Researcher: The target is a DUF6817 domain-containing protein from Nonomuraea: MTNIDRNAVVQFLEERGTARIKLHHRSLLDHLVGTEQLLRSWGCPDDVAIAGLCHAVYGTDGLVAPLVELADRPKLSALIGDAAESAVHLYGCCDRKFVYPQLGNGAEVTWRDRFTGREWVVDAAELATFTLLTWANALEAAGAGTDGDWSAVSYLFLLTADLVGPQPKQAATEILGVDFAA

The starting minibinder is: MSIDDLSDKEWNKLKFRVYSQHYLVKKFLRDIKSSGKTNYSAEEIEEAIEQQKYLEALMEKFGDPFPPII

Modeller: All structures and binding outcomes here are computed predictions, with nothing measured experimentally.

Researcher: What happens with R30S in the binder's first helix and I69W in its C-terminal tail?

Modeller: The variant ranks worse. R30 originally rests against target N105 and G106, and the backbone of I69 hydrogen-bonds to target R96. The variant cannot be placed reliably, so neither substitution can be singled out.

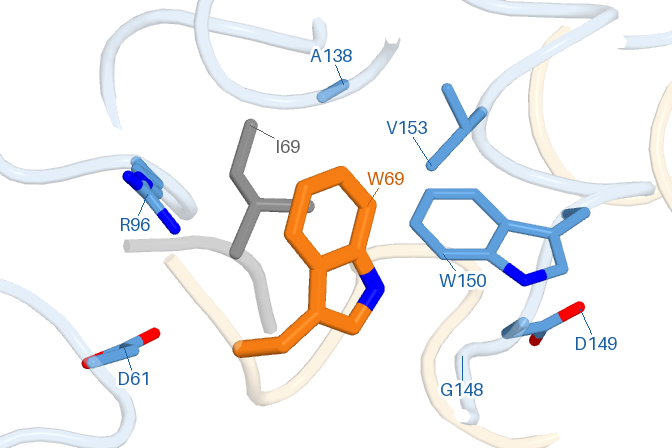
I69W near target R96 and V153, with the old side chain gray, the new one orange and target residues blue. Here and below, any dashes link polar atoms that lie close in one sampled model; some don't hold up in repeat predictions, and the text doesn't count them.

Researcher: And Y19L in the first helix, with P65F in the tail?

Modeller: Predicted binding is weaker. Both original residues touch target Y155, and Y19 also meets S151. Either substitution could disturb that shared patch, but the new arrangement is uncertain.

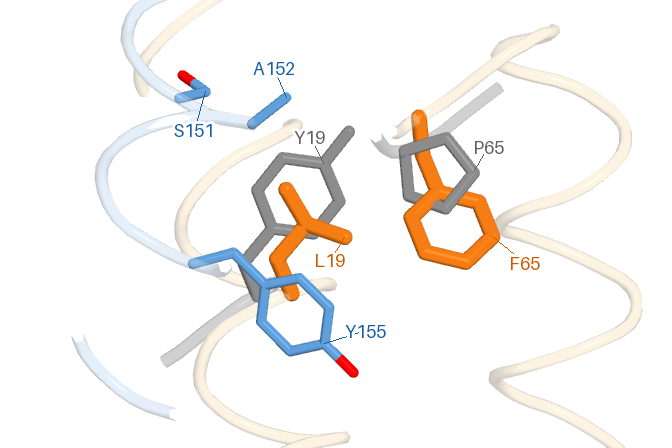
Y19L and P65F beside target S151, A152 and Y155.

Researcher: What about Y19E alone?

Modeller: The predicted effect is negative, again without a dependable binding position. A charged glutamate is probably a poor replacement for a ring lying against target S151 and Y155.

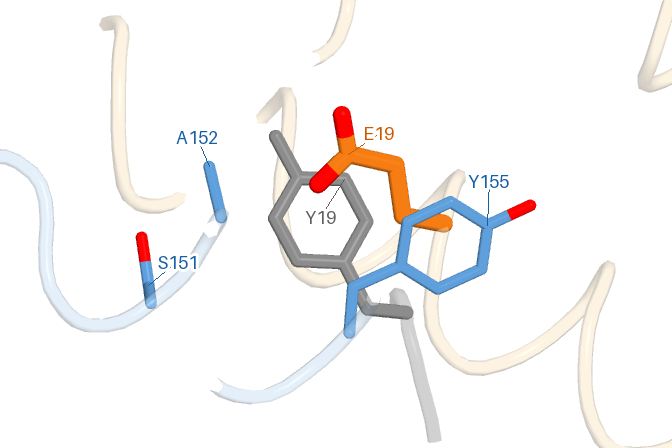
Y19E with target S151, A152 and Y155.

Researcher: How does I69L fare?

Modeller: It ranks about the same and is not kept. Leucine preserves the backbone bond to target R96 and adds contact with A138, while binder I70 gains a backbone bond to target N137. The site seems to tolerate a similarly sized aliphatic side chain.

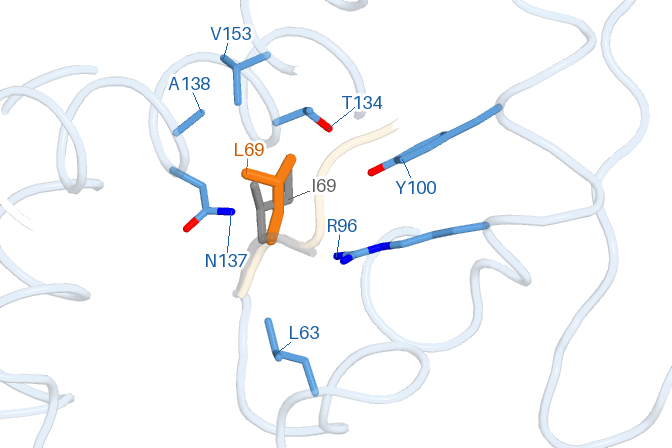
I69L near target R96, N137 and A138.

Researcher: What about two tail substitutions, P67M and I69V?

Modeller: This variant is predicted to bind worse. P67 sits against target A152 and V153, and I69 bonds to R96. Losing proline's rigidity may loosen the tail, but no trustworthy pose emerges to support that.

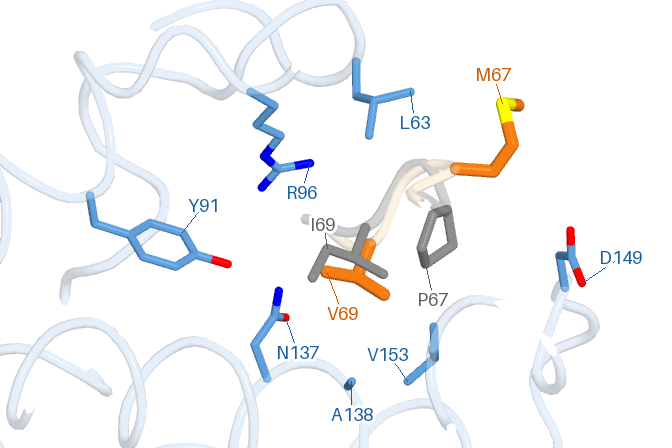
P67M and I69V near target R96, A138 and V153.

Researcher: And S20Y, in the first helix?

Modeller: It ranks better and becomes the best design so far. Serine only grazes target L158, whereas tyrosine settles against it. Covering that hydrophobic side chain plausibly outweighs the contact lost between binder Y23 and target L159.

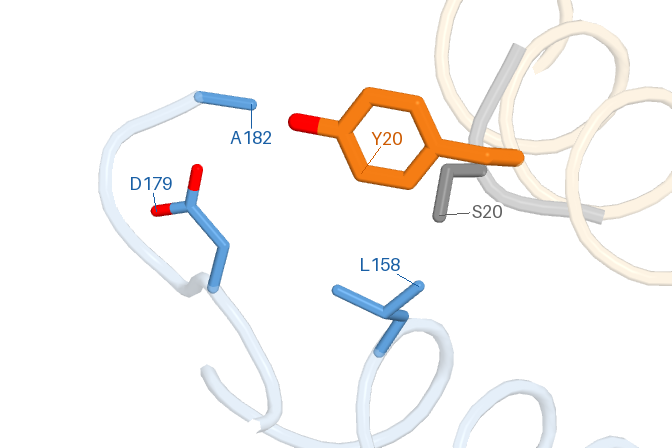
S20Y with target L158, D179 and A182.

Researcher: On that background, what do L24I in the first helix and I69W do?

Modeller: Predicted binding weakens. Position 24 loses its contact with target A182. W69 lies against target R96 and V153, but its backbone bond is gone. Binder P67 also loses target L156, and I70 loses T60 and V64. The large ring may displace the tail, though L24I could share the blame.

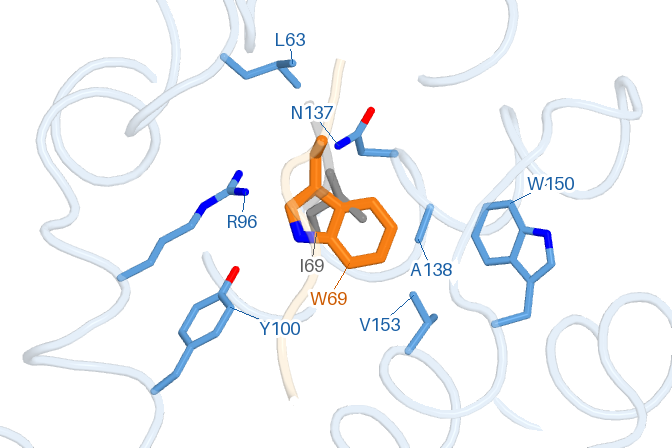
I69W among target R96, Y100 and V153.

Researcher: What about Y23L, also in the first helix, with I69P?

Modeller: The pair ranks far worse, with no reliable placement. Y23 had contacted target L158, and I69 had bonded to R96. Leucine removes a ring and proline constrains the backbone, but their effects cannot be separated.

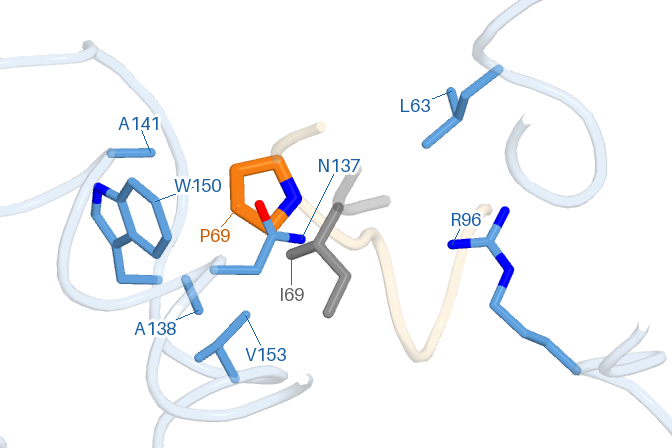
I69P near target R96, N137 and A138.

Researcher: And Y20W with P67I?

Modeller: Predicted binding is much weaker. These substitutions replace the tyrosine against target L158 and the proline against A152, V153 and L156. Added bulk or lost tail rigidity could be responsible, but the modelled complex is too uncertain to tell.

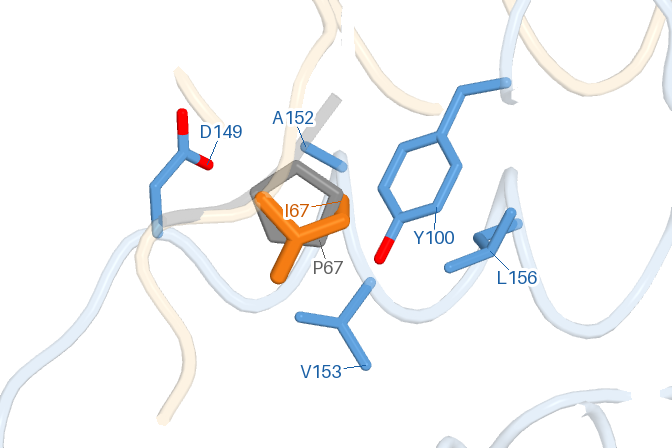
P67I with target A152, V153 and L156.

Researcher: What does P65L do alone?

Modeller: It ranks worse. Leucine still touches target Y155, binder Y23 now reaches it too, and binder K15 gains a salt bridge with target D149. However, binder P67 loses target L156. The contacts give no clear explanation, though proline may help shape the tail.

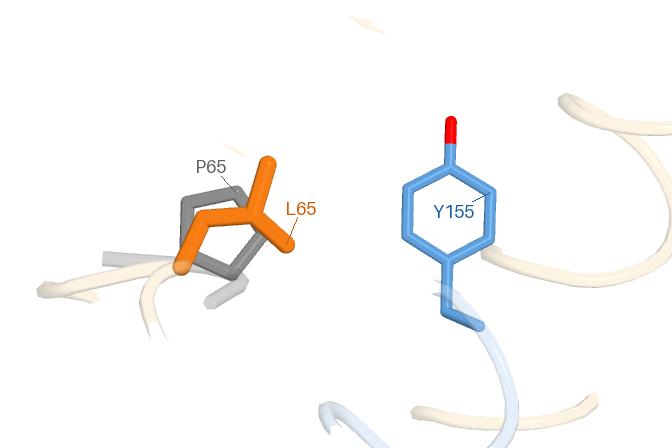
P65L beside target Y155.

Researcher: How about N12S and R30V, both in the first helix?

Modeller: The variant is predicted to bind more tightly and is now the best design so far. S12 hydrogen-bonds to target S151 through its side chain, where N12 used its backbone. V30 keeps contact with target N105 but gives up arginine's contact with G106 and salt bridge to D162. Binder Y23 also gains target A182. That salt bridge appears dispensable, although neither substitution alone can be credited.

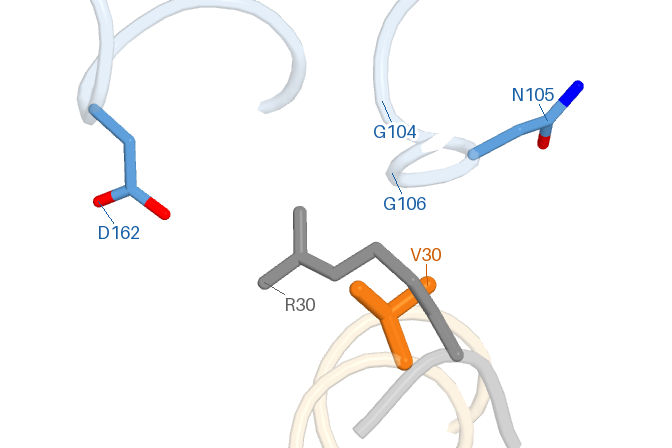
R30V near target N105, G106 and D162.

Researcher: What follows from Y23W with P67L?

Modeller: Predicted binding is essentially unchanged, so neither is kept. W23 retains target L158 and A182, adds Y155 and L159, and hydrogen-bonds to the L158 backbone. L67 only skims target R96 and A152, giving up proline's close fit, and binder P65 and F66 lose target Y155. Gains along the helix may offset losses in the tail.

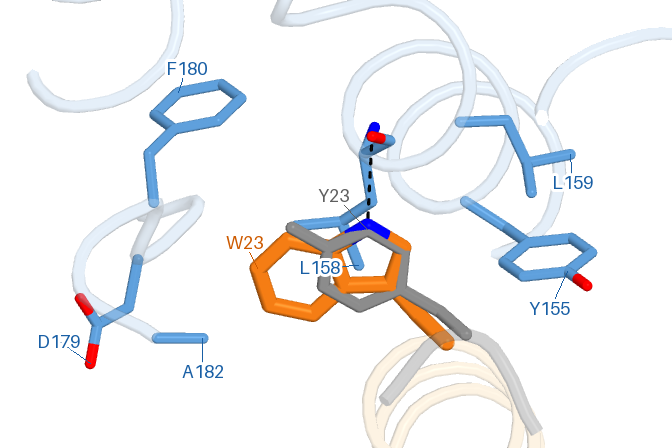
Y23W with target Y155, L158, L159 and A182.

Researcher: And Y23H alone?

Modeller: The predicted effect is strongly negative. Histidine keeps target L158 but loses A182, as does binder L24, and binder V30 leaves target N105. New polar contacts from binder S12 and K15 to target D149 do not compensate. A smaller, more polar ring probably suits this hydrophobic patch poorly.

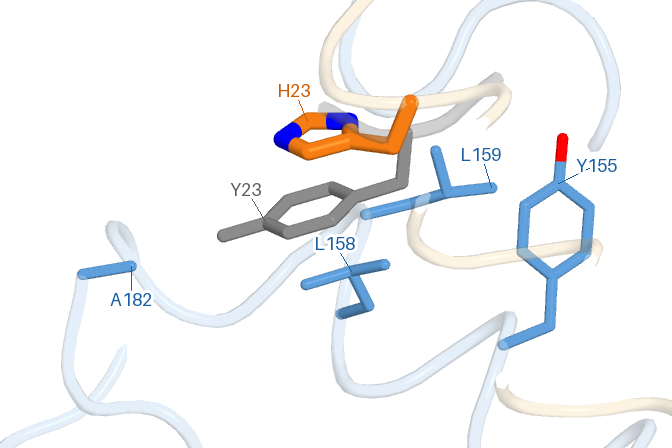
Y23H beside target L158 and A182.

Researcher: What about I69Y?

Modeller: It ranks far worse. Tyrosine merely brushes target L63 and R96, and the backbone bond to R96 disappears. Binder I70 loses contact with target L23 and V64, along with its bond to Y91. Since leucine is tolerated here, the bulkier ring likely unseats the end of the tail.

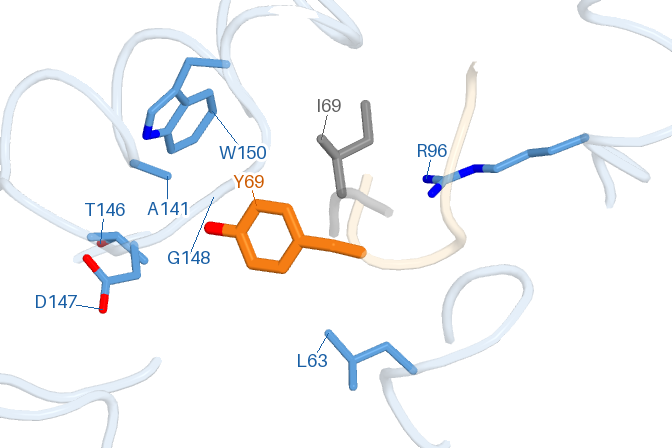
I69Y near target L63 and R96.

Researcher: And Y23F?

Modeller: The ranking hardly moves, and tyrosine stays. Phenylalanine makes the same contacts with target L158 and A182, suggesting that the hydrophobic ring matters more than its hydroxyl.

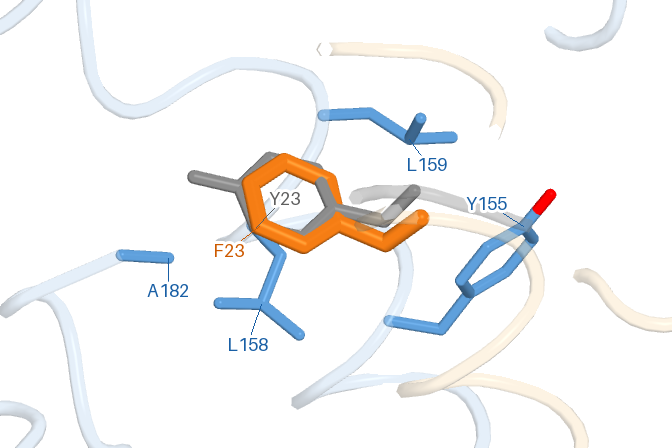
Y23F with target L158 and A182.

Researcher: What do F16S in the first helix and P68K in the tail do?

Modeller: Predicted binding is stronger, and both join the best design so far. F16 lay against target S151, S154 and L158, whereas serine hydrogen-bonds to S151. K68, like the proline, only grazes target L63. Binder K15 gains a salt bridge to target D149, and binder Y20 now touches target D179 and bonds to its backbone. A smaller residue at 16 may let the helix settle differently, but its contribution is not isolated.

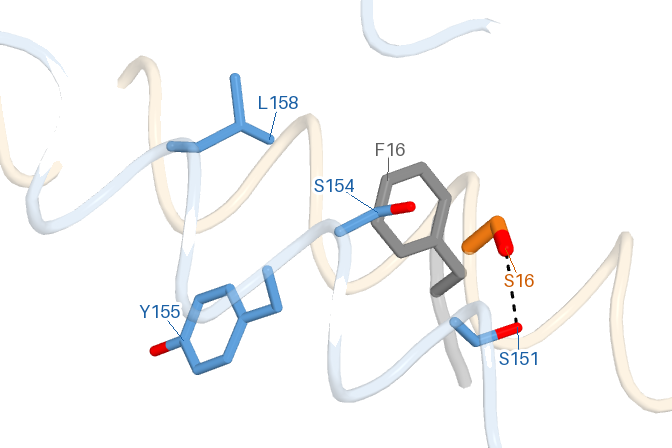
F16S with target S151, S154 and L158.

Researcher: And G63E with F66W, in the binder's tail?

Modeller: This variant ranks worse. Position 63 makes no lasting target contact either way, and W66 touches the same target residues as F66: Y100, P101, Y155, L156 and L159. The contacts do not explain the drop, which might reflect crowding or the loss of glycine's flexibility.

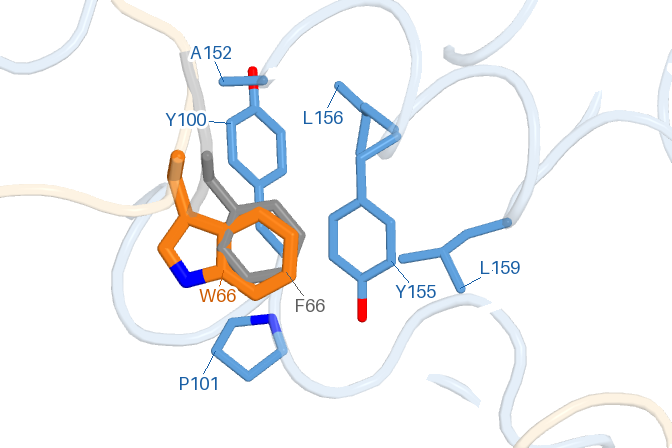
F66W among target Y100, P101, Y155, L156 and L159.

Researcher: Which design is best overall?

Modeller: The one carrying N12S, F16S, S20Y, R30V and P68K. It ranks far better than the start, and its interface is predicted with confidence.

Its sequence is: MSIDDLSDKEWSKLKSRVYYQHYLVKKFLVDIKSSGKTNYSAEEIEEAIEQQKYLEALMEKFGDPFPKII

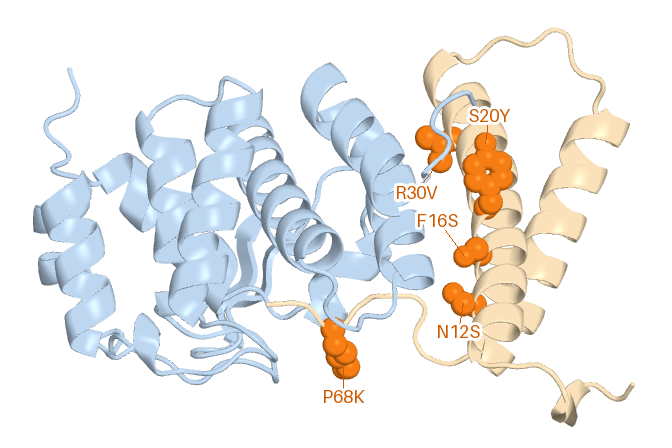
The final complex, with the target pale blue, the binder pale orange and side chains that differ from the start as orange spheres.

Researcher: What does this target want from a binder?

Modeller: The predictions favor aromatic residues along the first helix: Y19 against target Y155, Y20 against L158, and tyrosine or phenylalanine at 23 against L158 and A182, with L24 alongside. Polar contacts surround them. Binder S12 and S16 bond to target S151, H22 to Y155, and K26 to L103 and N105, while K15 and K27 pair with target D149 and D162.

In the tail, they favor prolines at 65 and 67 flanking F66, which sits among target Y100, P101, Y155, L156 and L159. Isoleucine or leucine suits position 69, preserving its backbone bond to target R96 and leaving binder I70 against target L23, H31 and V64.

The substitutions to avoid, on these predictions, are glutamate at 19, histidine at 23, leucine at 65 and a bulky aromatic at 69. Extra contacts at one position seem worth little when they unseat its neighbours.